# Tuning a minibinder against a Streptomycetaceae I36 peptidase inhibitor

The starting design was a 67-residue minibinder that laid three strands and a helix against its target, a peptidase inhibitor of family I36 from Streptomycetaceae.

Target sequence: MGEWMSARKKALVGLASAALVVGFTGTASAGSYNGKCESAGGGEVCIYRLANYGGGLYDTLYSKTTYSGSTYYGTSTAIDNTMSSVKNMDPDTLVYFYQYSGYTGALTGIPPGEQINQVPNDNTASSHCFGSNSACPN

Starting binder: MKEKLLKLAKEYLPNGEVEVLSKKGIEYLRIRVKDEKNRDYTFYIPYKGNVDEEKIKNALKLFLKML

Predicted starting complex, target first:
Amino acid sequence: MGEWMSARKKALVGLASAALVVGFTGTASAGSYNGKCESAGGGEVCIYRLANYGGGLYDTLYSKTTYSGSTYYGTSTAIDNTMSSVKNMDPDTLVYFYQYSGYTGALTGIPPGEQINQVPNDNTASSHCFGSNSACPN
Amino acid sequence: MKEKLLKLAKEYLPNGEVEVLSKKGIEYLRIRVKDEKNRDYTFYIPYKGNVDEEKIKNALKLFLKML
């Protein structure tokens, strides 16, 4: 089940590797902000510059209290107020989107594994929060 | 309950495709509409089991305002 680690990203599963079943490196690193929209590691939210999952990508396993100062991976294009499509690759957790930083101005909550191919006009997101995060107001 | 939610959503979005869904214990409406330029929009309204009709109406109004 995907509720293992509250928050979202577990601490390294198999972290201690002390008594580990040696012979394999326990953790696959599902990377936040690596330009790949991935479901490993609890599943990322993937924010796209263009509709239909096109253009620049901001991918993360984590809640983000402000988009200010952040860009799509490998570009200088700001993510703040530019998101046009989004995927929730987390198989277990809602991700909520907000108009303002600090998780204010609720816009929508995207259920596990769902996606929005085109955000409506005037939908300008500046933060998002996975619903397992106790800091989420939803 | 599902019938009530579908009727409510259809009052605001009579030509929209509205589904009441459940995934991983999360209940939600999935709403899909086309605008006048034939572009597809998708919107989600998650809710708790004891539905707050006013919250649903406000979410629908927000979606309509954003279209």

All structures and binding changes here were computed rather than measured, and reflect how a structure prediction model judged each interface.

The binder's third strand ran through the middle of the site, with Tyr44 against the target's Ile110, Pro111 and Ile116. On one side, binder Lys23, Lys24 and Arg30 formed salt bridges with an acidic flank made of target Asp92 and Glu114. On the other, binder Tyr41, Phe63 and Met66 gathered around target Pro120. Each variant was built on and compared with the best design so far, called the reference.

## 1. P46S

P46S produced far weaker predicted binding. Pro46, on the binder's third strand, had rested against target Leu94 and Gly109, and with serine the model could not place the binder reliably. Losing proline's nonpolar ring or its restraint on the backbone may have been responsible. The starting design remained the reference.

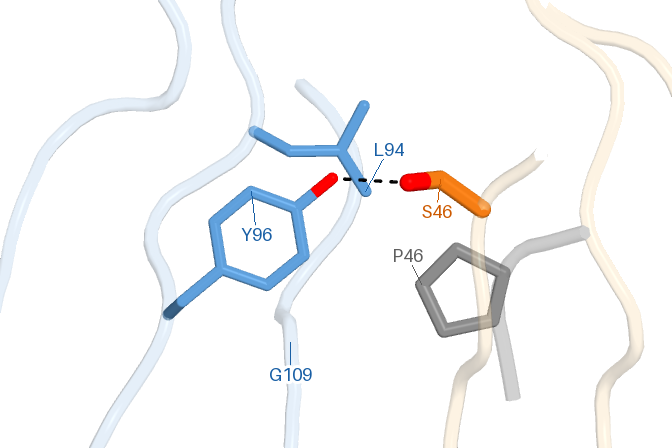
P46S near target Leu94, Tyr96 and Gly109, with the old side chain in gray, the new one in orange and target residues in blue. Dashes in these pictures mark polar contacts in a single prediction; the text goes by what most predictions agree on, which may be fewer bonds.

## 2. K23N and D40Y

With K23N and D40Y, the binder was predicted to bind more weakly than the reference. Its Lys23 had paired with target Glu114 and hydrogen bonded to the backbone of target Pro112, whereas the shorter, neutral asparagine only grazed that proline. Binder position 40 also lost its backbone hydrogen bonds to target Asn117 and Gln118. Either loss could explain the result, and neither mutation was kept.

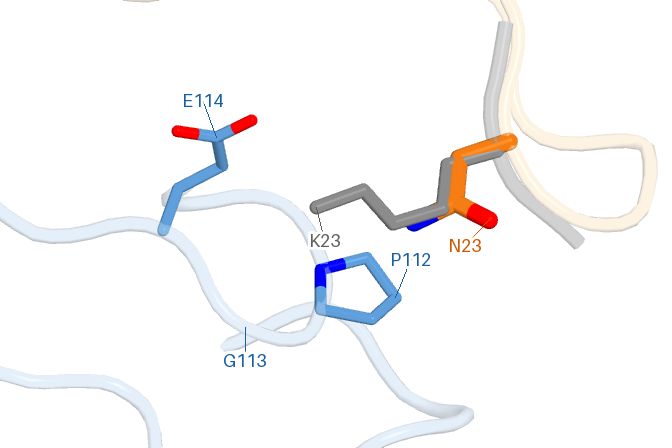
K23N beside target Pro112, Gly113 and Glu114.

## 3. E27N and F43T

Together, E27N and F43T were expected to improve binding. Binder position 27 had no lasting contact with the target before or after. At binder position 43, a ring leaning on target Thr108 gave way to a hydroxyl that hydrogen bonded to it, and neighboring binder Thr42 gained a backbone bond with target Gln118. A small polar residue plausibly suited Thr108 better, although the two mutations were not separated. This variant became the reference.

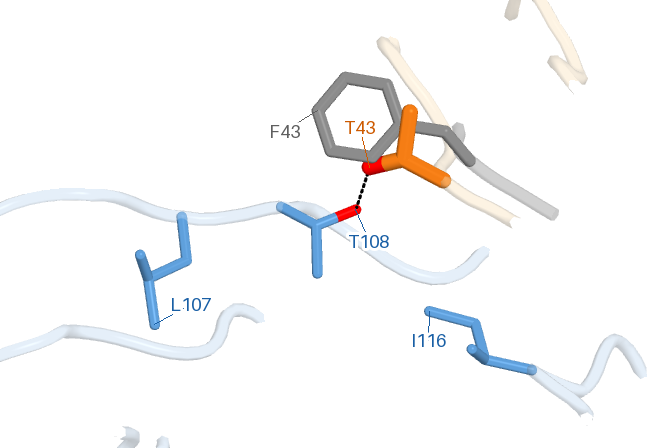
F43T with target Leu107, Thr108 and Ile116.

## 4. Y41F and L67V

The variant carrying Y41F and L67V reduced modelled binding. Binder Phe41 still lay along target Gln118 to Pro120 but, lacking tyrosine's hydroxyl, lost the hydrogen bond and packing with target Asn121. Binder position 67 made only glancing contact either way, which makes the hydroxyl the likelier explanation. Both mutations were dropped.

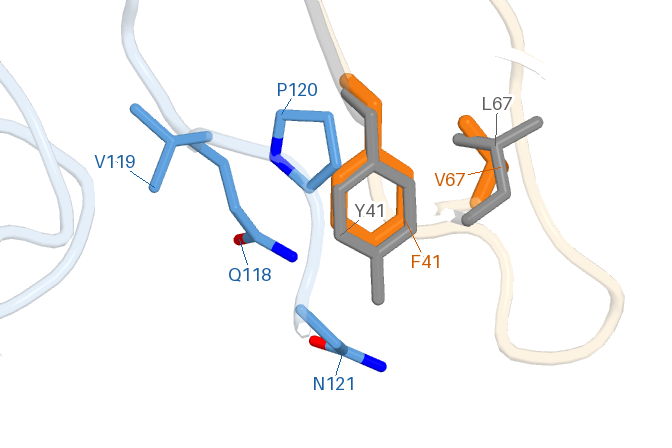
Y41F and L67V alongside target Gln118, Val119, Pro120 and Asn121.

## 5. D40Y and Y41T

Under D40Y and Y41T, predicted binding was severely impaired. Binder Asp40 had hydrogen bonded through its backbone to target Gln118, and binder Tyr41 had spanned the target loop from Gln118 to Asn121. Threonine is probably too short to cover that stretch, but the variant gave no dependable bound structure in which to check. The reference was unchanged.

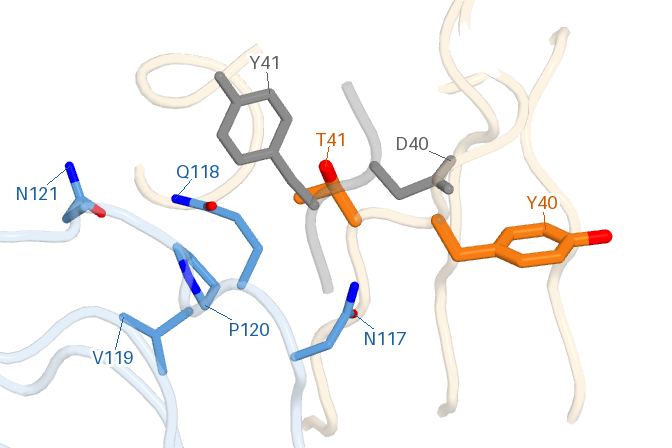
Y41T and D40Y by the target loop from Asn117 to Asn121.

## 6. F63L

Per the model, F63L probably impaired recognition of the target, and by a wide margin. Phe63, on the binder's second helix, had pressed against target Pro120, which leucine scarcely reached. Binder Thr42 and Tyr44 lost contacts too. Aromatic faces pair well with proline rings, and this pairing may have helped seat the central strand. Phenylalanine stayed.

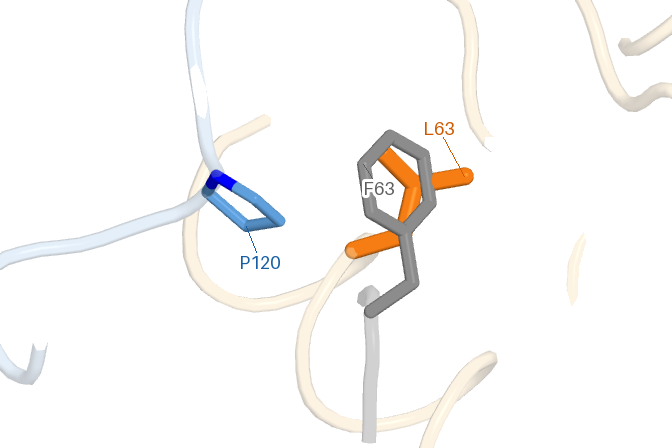
F63L next to target Pro120.

## 7. A59L

A59L gave tighter predicted binding. Alanine at this position on the binder's second helix had made no steady contact, while leucine reached target Ala106. Binder Leu67 also settled onto target Pro120, although binder Leu62 came away from target Leu107. The longer side chain appeared to cover nonpolar surface that had gone unused, and it was carried into the new reference.

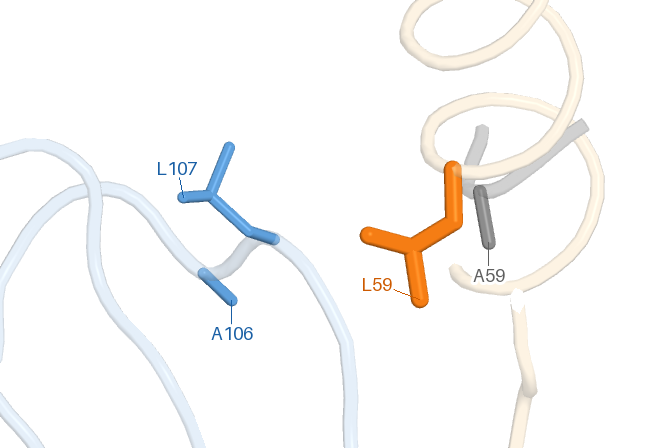
A59L with target Ala106 and Leu107.

## 8. D40Y and L67W

The binder with D40Y and L67W was computed to bind far more weakly than the reference. Its Trp67 lay on target Pro120 as leucine had, but its Tyr40 lost the backbone bonds to target Asn117 and Gln118, and its Tyr41 let go of target Asn121. D40Y had now appeared in three weaker variants, suggesting that a bulky ring fits poorly there, though it was never tested alone. The pair was discarded.

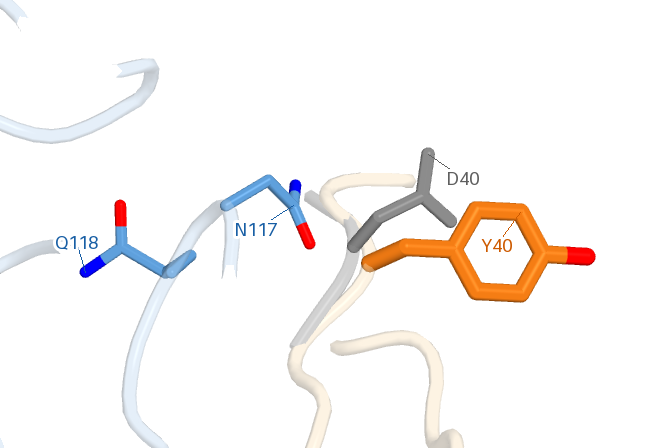
D40Y beside target Asn117 and Gln118.

## 9. K55T and M66K

K55T and M66K were expected to weaken binding. Binder Thr55 lost the hydrogen bond that lysine had made to the backbone of target Asn138. Binder Lys66 kept most of methionine's contacts, but lost target Asn123 and brought a charged side chain against the nonpolar target Leu107. Across the interface, binder Ile26 and Arg30 also lost contacts, so the cause was hard to locate. Neither mutation went forward.

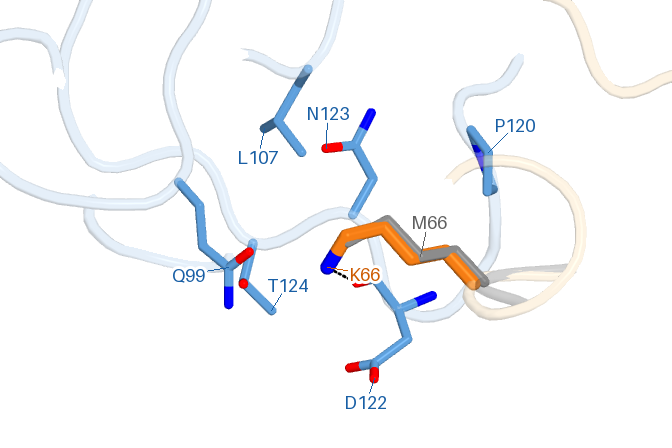
M66K among target Leu107, Pro120, Asp122 and Asn123.

## 10. K65M

Relative to the reference, K65M reduced predicted binding. Binder Lys65 had only brushed target Asp122, yet with methionine there, the adjacent binder Met66 lost both its packing and its backbone bond with that aspartate. A loose attraction between opposite charges may have held this end of the helix near the target. Lysine was retained.

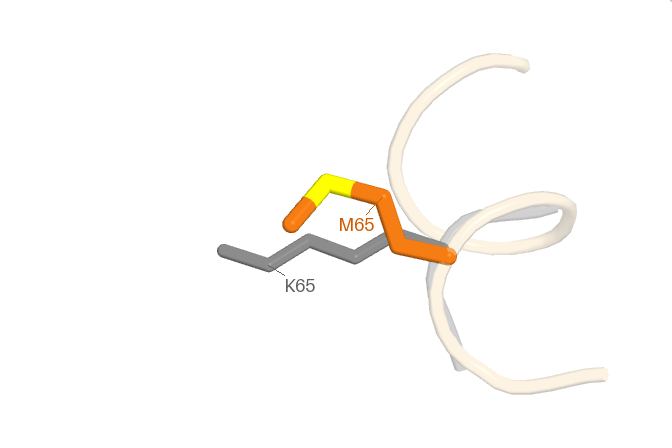
K65M, with no target residue near enough to be drawn.

## 11. D40S and K55Y

Modelled binding was essentially preserved under D40S and K55Y. Binder Ser40 kept the backbone bond to target Asn117, though not to Gln118. Binder position 55 traded its bond with target Asn138 for a light touch on target Ala106, while binder Leu59 and Leu62 gained contact with target Leu107. The lost bonds were perhaps dispensable, or offset by that packing. The reference stood.

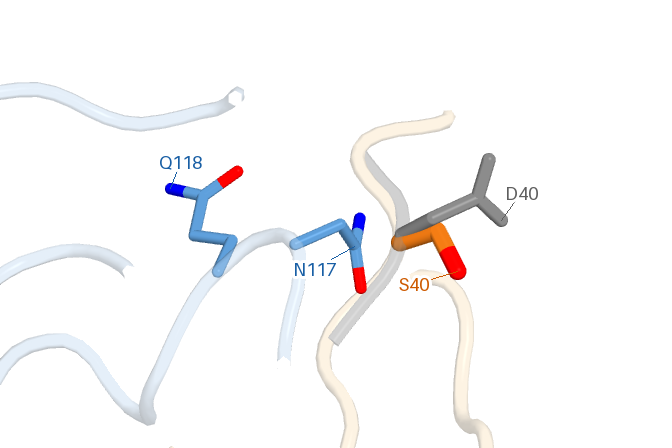
D40S next to target Asn117 and Gln118.

## 12. K23G

According to the model, K23G probably impaired recognition. Glycine on the binder's first strand gave up the salt bridge to target Glu114 and the contacts with target Pro112. Binder Arg30 lost its own bridge to that glutamate as well. As with the earlier asparagine variant, the result suggested a need for lysine's reach and charge, though glycine may also have loosened the strand. It was not kept.

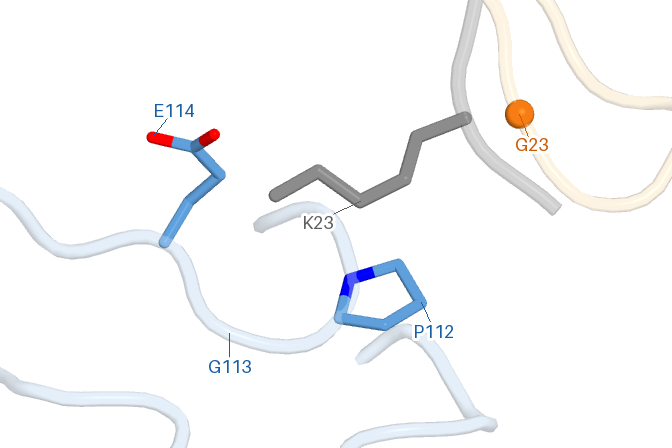
K23G near target Pro112, Gly113 and Glu114.

## 13. I26M and Y28F

I26M and Y28F left predicted binding about the same. On the binder's second strand, Met26 covered target Leu94 and Pro112 as isoleucine had, while Phe28 stayed on target Pro111 and added Leu94. These positions seemed mainly to supply nonpolar surface, with little need for the tyrosine hydroxyl. The reference did not change.

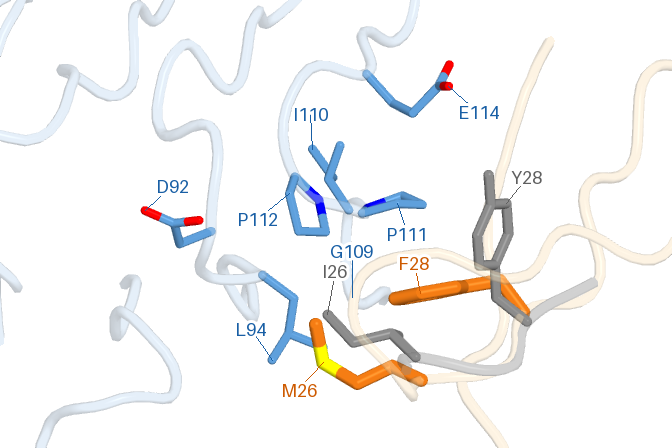
Y28F and I26M with target residues including Leu94, Pro111 and Pro112.

## 14. K61E

The K61E binder was predicted to bind about as strongly as the reference. Neither lysine nor glutamate at this position on the binder's second helix made steady contact with the target, which probably explains why even a charge reversal mattered so little. The mutation was not adopted.

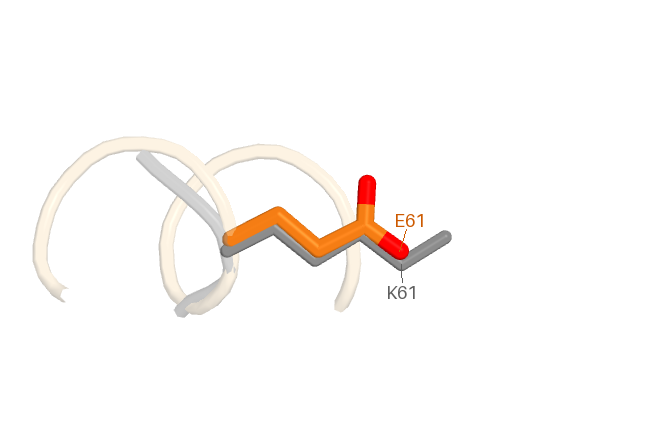
K61E, with no target residue within drawing distance.

## 15. V33I and L59A

V33I with L59A was expected to weaken binding. Binder position 33 had no stable target contact in either form. Returning binder position 59 to alanine removed the packing on target Ala106, and binder Tyr41 lost its hold on target Asn121. This mirrored the earlier gain from A59L, although V33I could have contributed. Both were set aside.

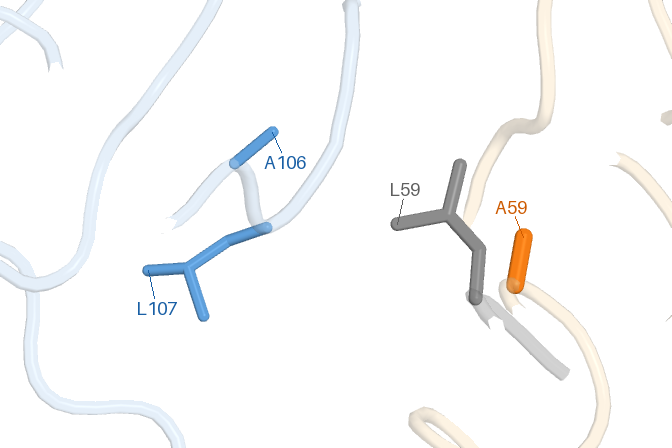
L59A beside target Ala106 and Leu107.

## 16. I26W and D40T

The variant combining I26W and D40T improved computed binding. Binder Trp26 lay on target Leu94 but no longer on Pro112, and binder Thr40 kept only the backbone bond to target Asn117. Those contacts alone did not explain the gain. It may have come from new packing nearby, where binder Leu21 and Lys23 met target Glu114 and binder Lys24 met target Asp92. Both mutations entered the reference.

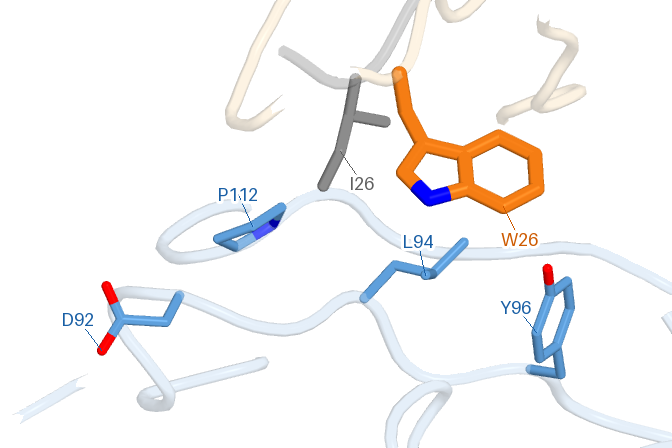
I26W among target Asp92, Leu94, Tyr96 and Pro112.

## 17. K24R

Predicted binding held roughly steady under K24R. In this binder loop, arginine maintained the salt bridge with target Asp92 and exchanged packing on target Pro112 for a hydrogen bond to the backbone of target Pro91. Either positive side chain appeared to serve, and the reference kept its lysine.

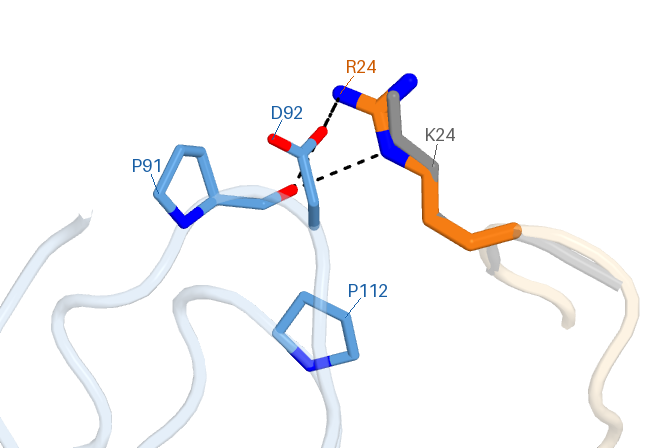
K24R with target Pro91, Asp92 and Pro112.

## 18. Y28Q and L59E

Per the model, Y28Q and L59E probably impaired recognition severely. Binder Tyr28 had covered target Leu94 and Pro111, and binder Leu59 had covered target Ala106. No trustworthy arrangement emerged for the variant. Polar side chains would plausibly suit both nonpolar patches badly, but their effects could not be told apart. Neither was carried forward.

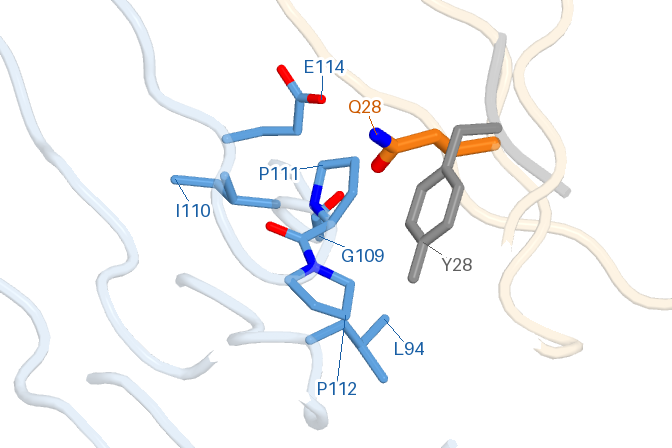
Y28Q, laid onto the earlier design's pose, near target Leu94, Pro111 and Glu114.

## 19. Y44S

Y44S produced far weaker predicted binding. Binder Ser44 kept the backbone bonds to target Thr108 and Gly109 and added another hydrogen bond to the latter. Gone, however, were the ring's packing on target Ile110, Pro111, Glu114 and Ile116 and its hydrogen bonds to target Glu114 and Gln115. Backbone pairing apparently could not make up for that side chain, and tyrosine stayed.

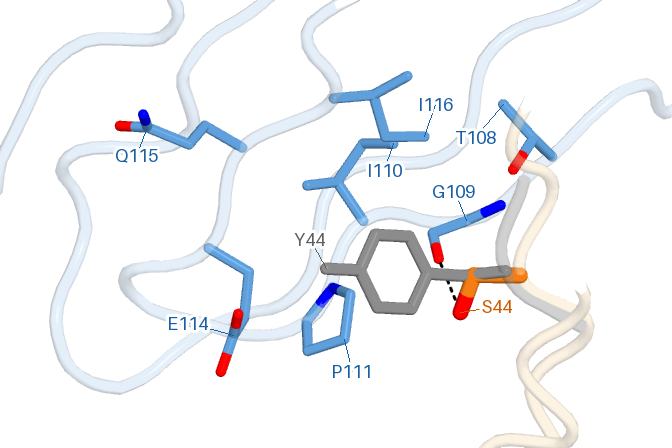
Y44S with target Thr108 to Pro111 and Glu114 to Ile116.

## The best design and what the target wants

The best design was variant 16, which carried I26W, E27N, D40T, F43T and A59L. It was predicted to bind far better than the starting design, with a confidently modelled interface.

Final binder: MKEKLLKLAKEYLPNGEVEVLSKKGWNYLRIRVKDEKNRTYTTYIPYKGNVDEEKIKNLLKLFLKML

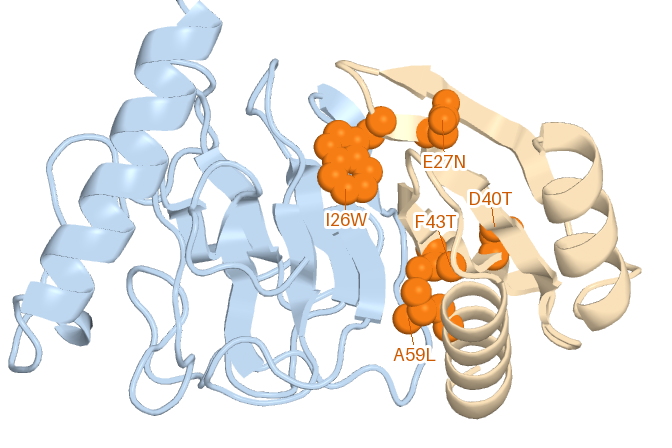
The whole final complex, with the target in pale blue, the binder in pale orange and side chains that differ from the start as orange spheres.

The predictions favored a binder whose third strand paired with the target's backbone while large side chains covered the surface around it. The clearest supports were binder Tyr44 over target Ile110, Pro111 and Ile116, binder Pro46 against target Leu94, and binder Phe63 on target Pro120. The single replacement tried at each was very costly. Leucine at binder position 59 helped, apparently by reaching target Ala106.

Around the edges, the predictions favored positive charge facing the target's acids: lysine at binder position 23 for Glu114, lysine or arginine at 24 for Asp92, and lysine at 65 near Asp122. Paired mutations pointed more tentatively to a small residue at binder position 40, tyrosine at 41, threonine at 43, a sizable nonpolar side chain at 26, an aromatic ring at 28 and methionine at 66.

The changes to avoid, by the same predictions, were shrinking the binder's aromatic anchors, swapping its Pro46 for serine and removing its charges at 23 or 65. Tyrosine at binder position 40 and polar replacements at 28 and 59 also looked unfavorable, though these were seen only in combination.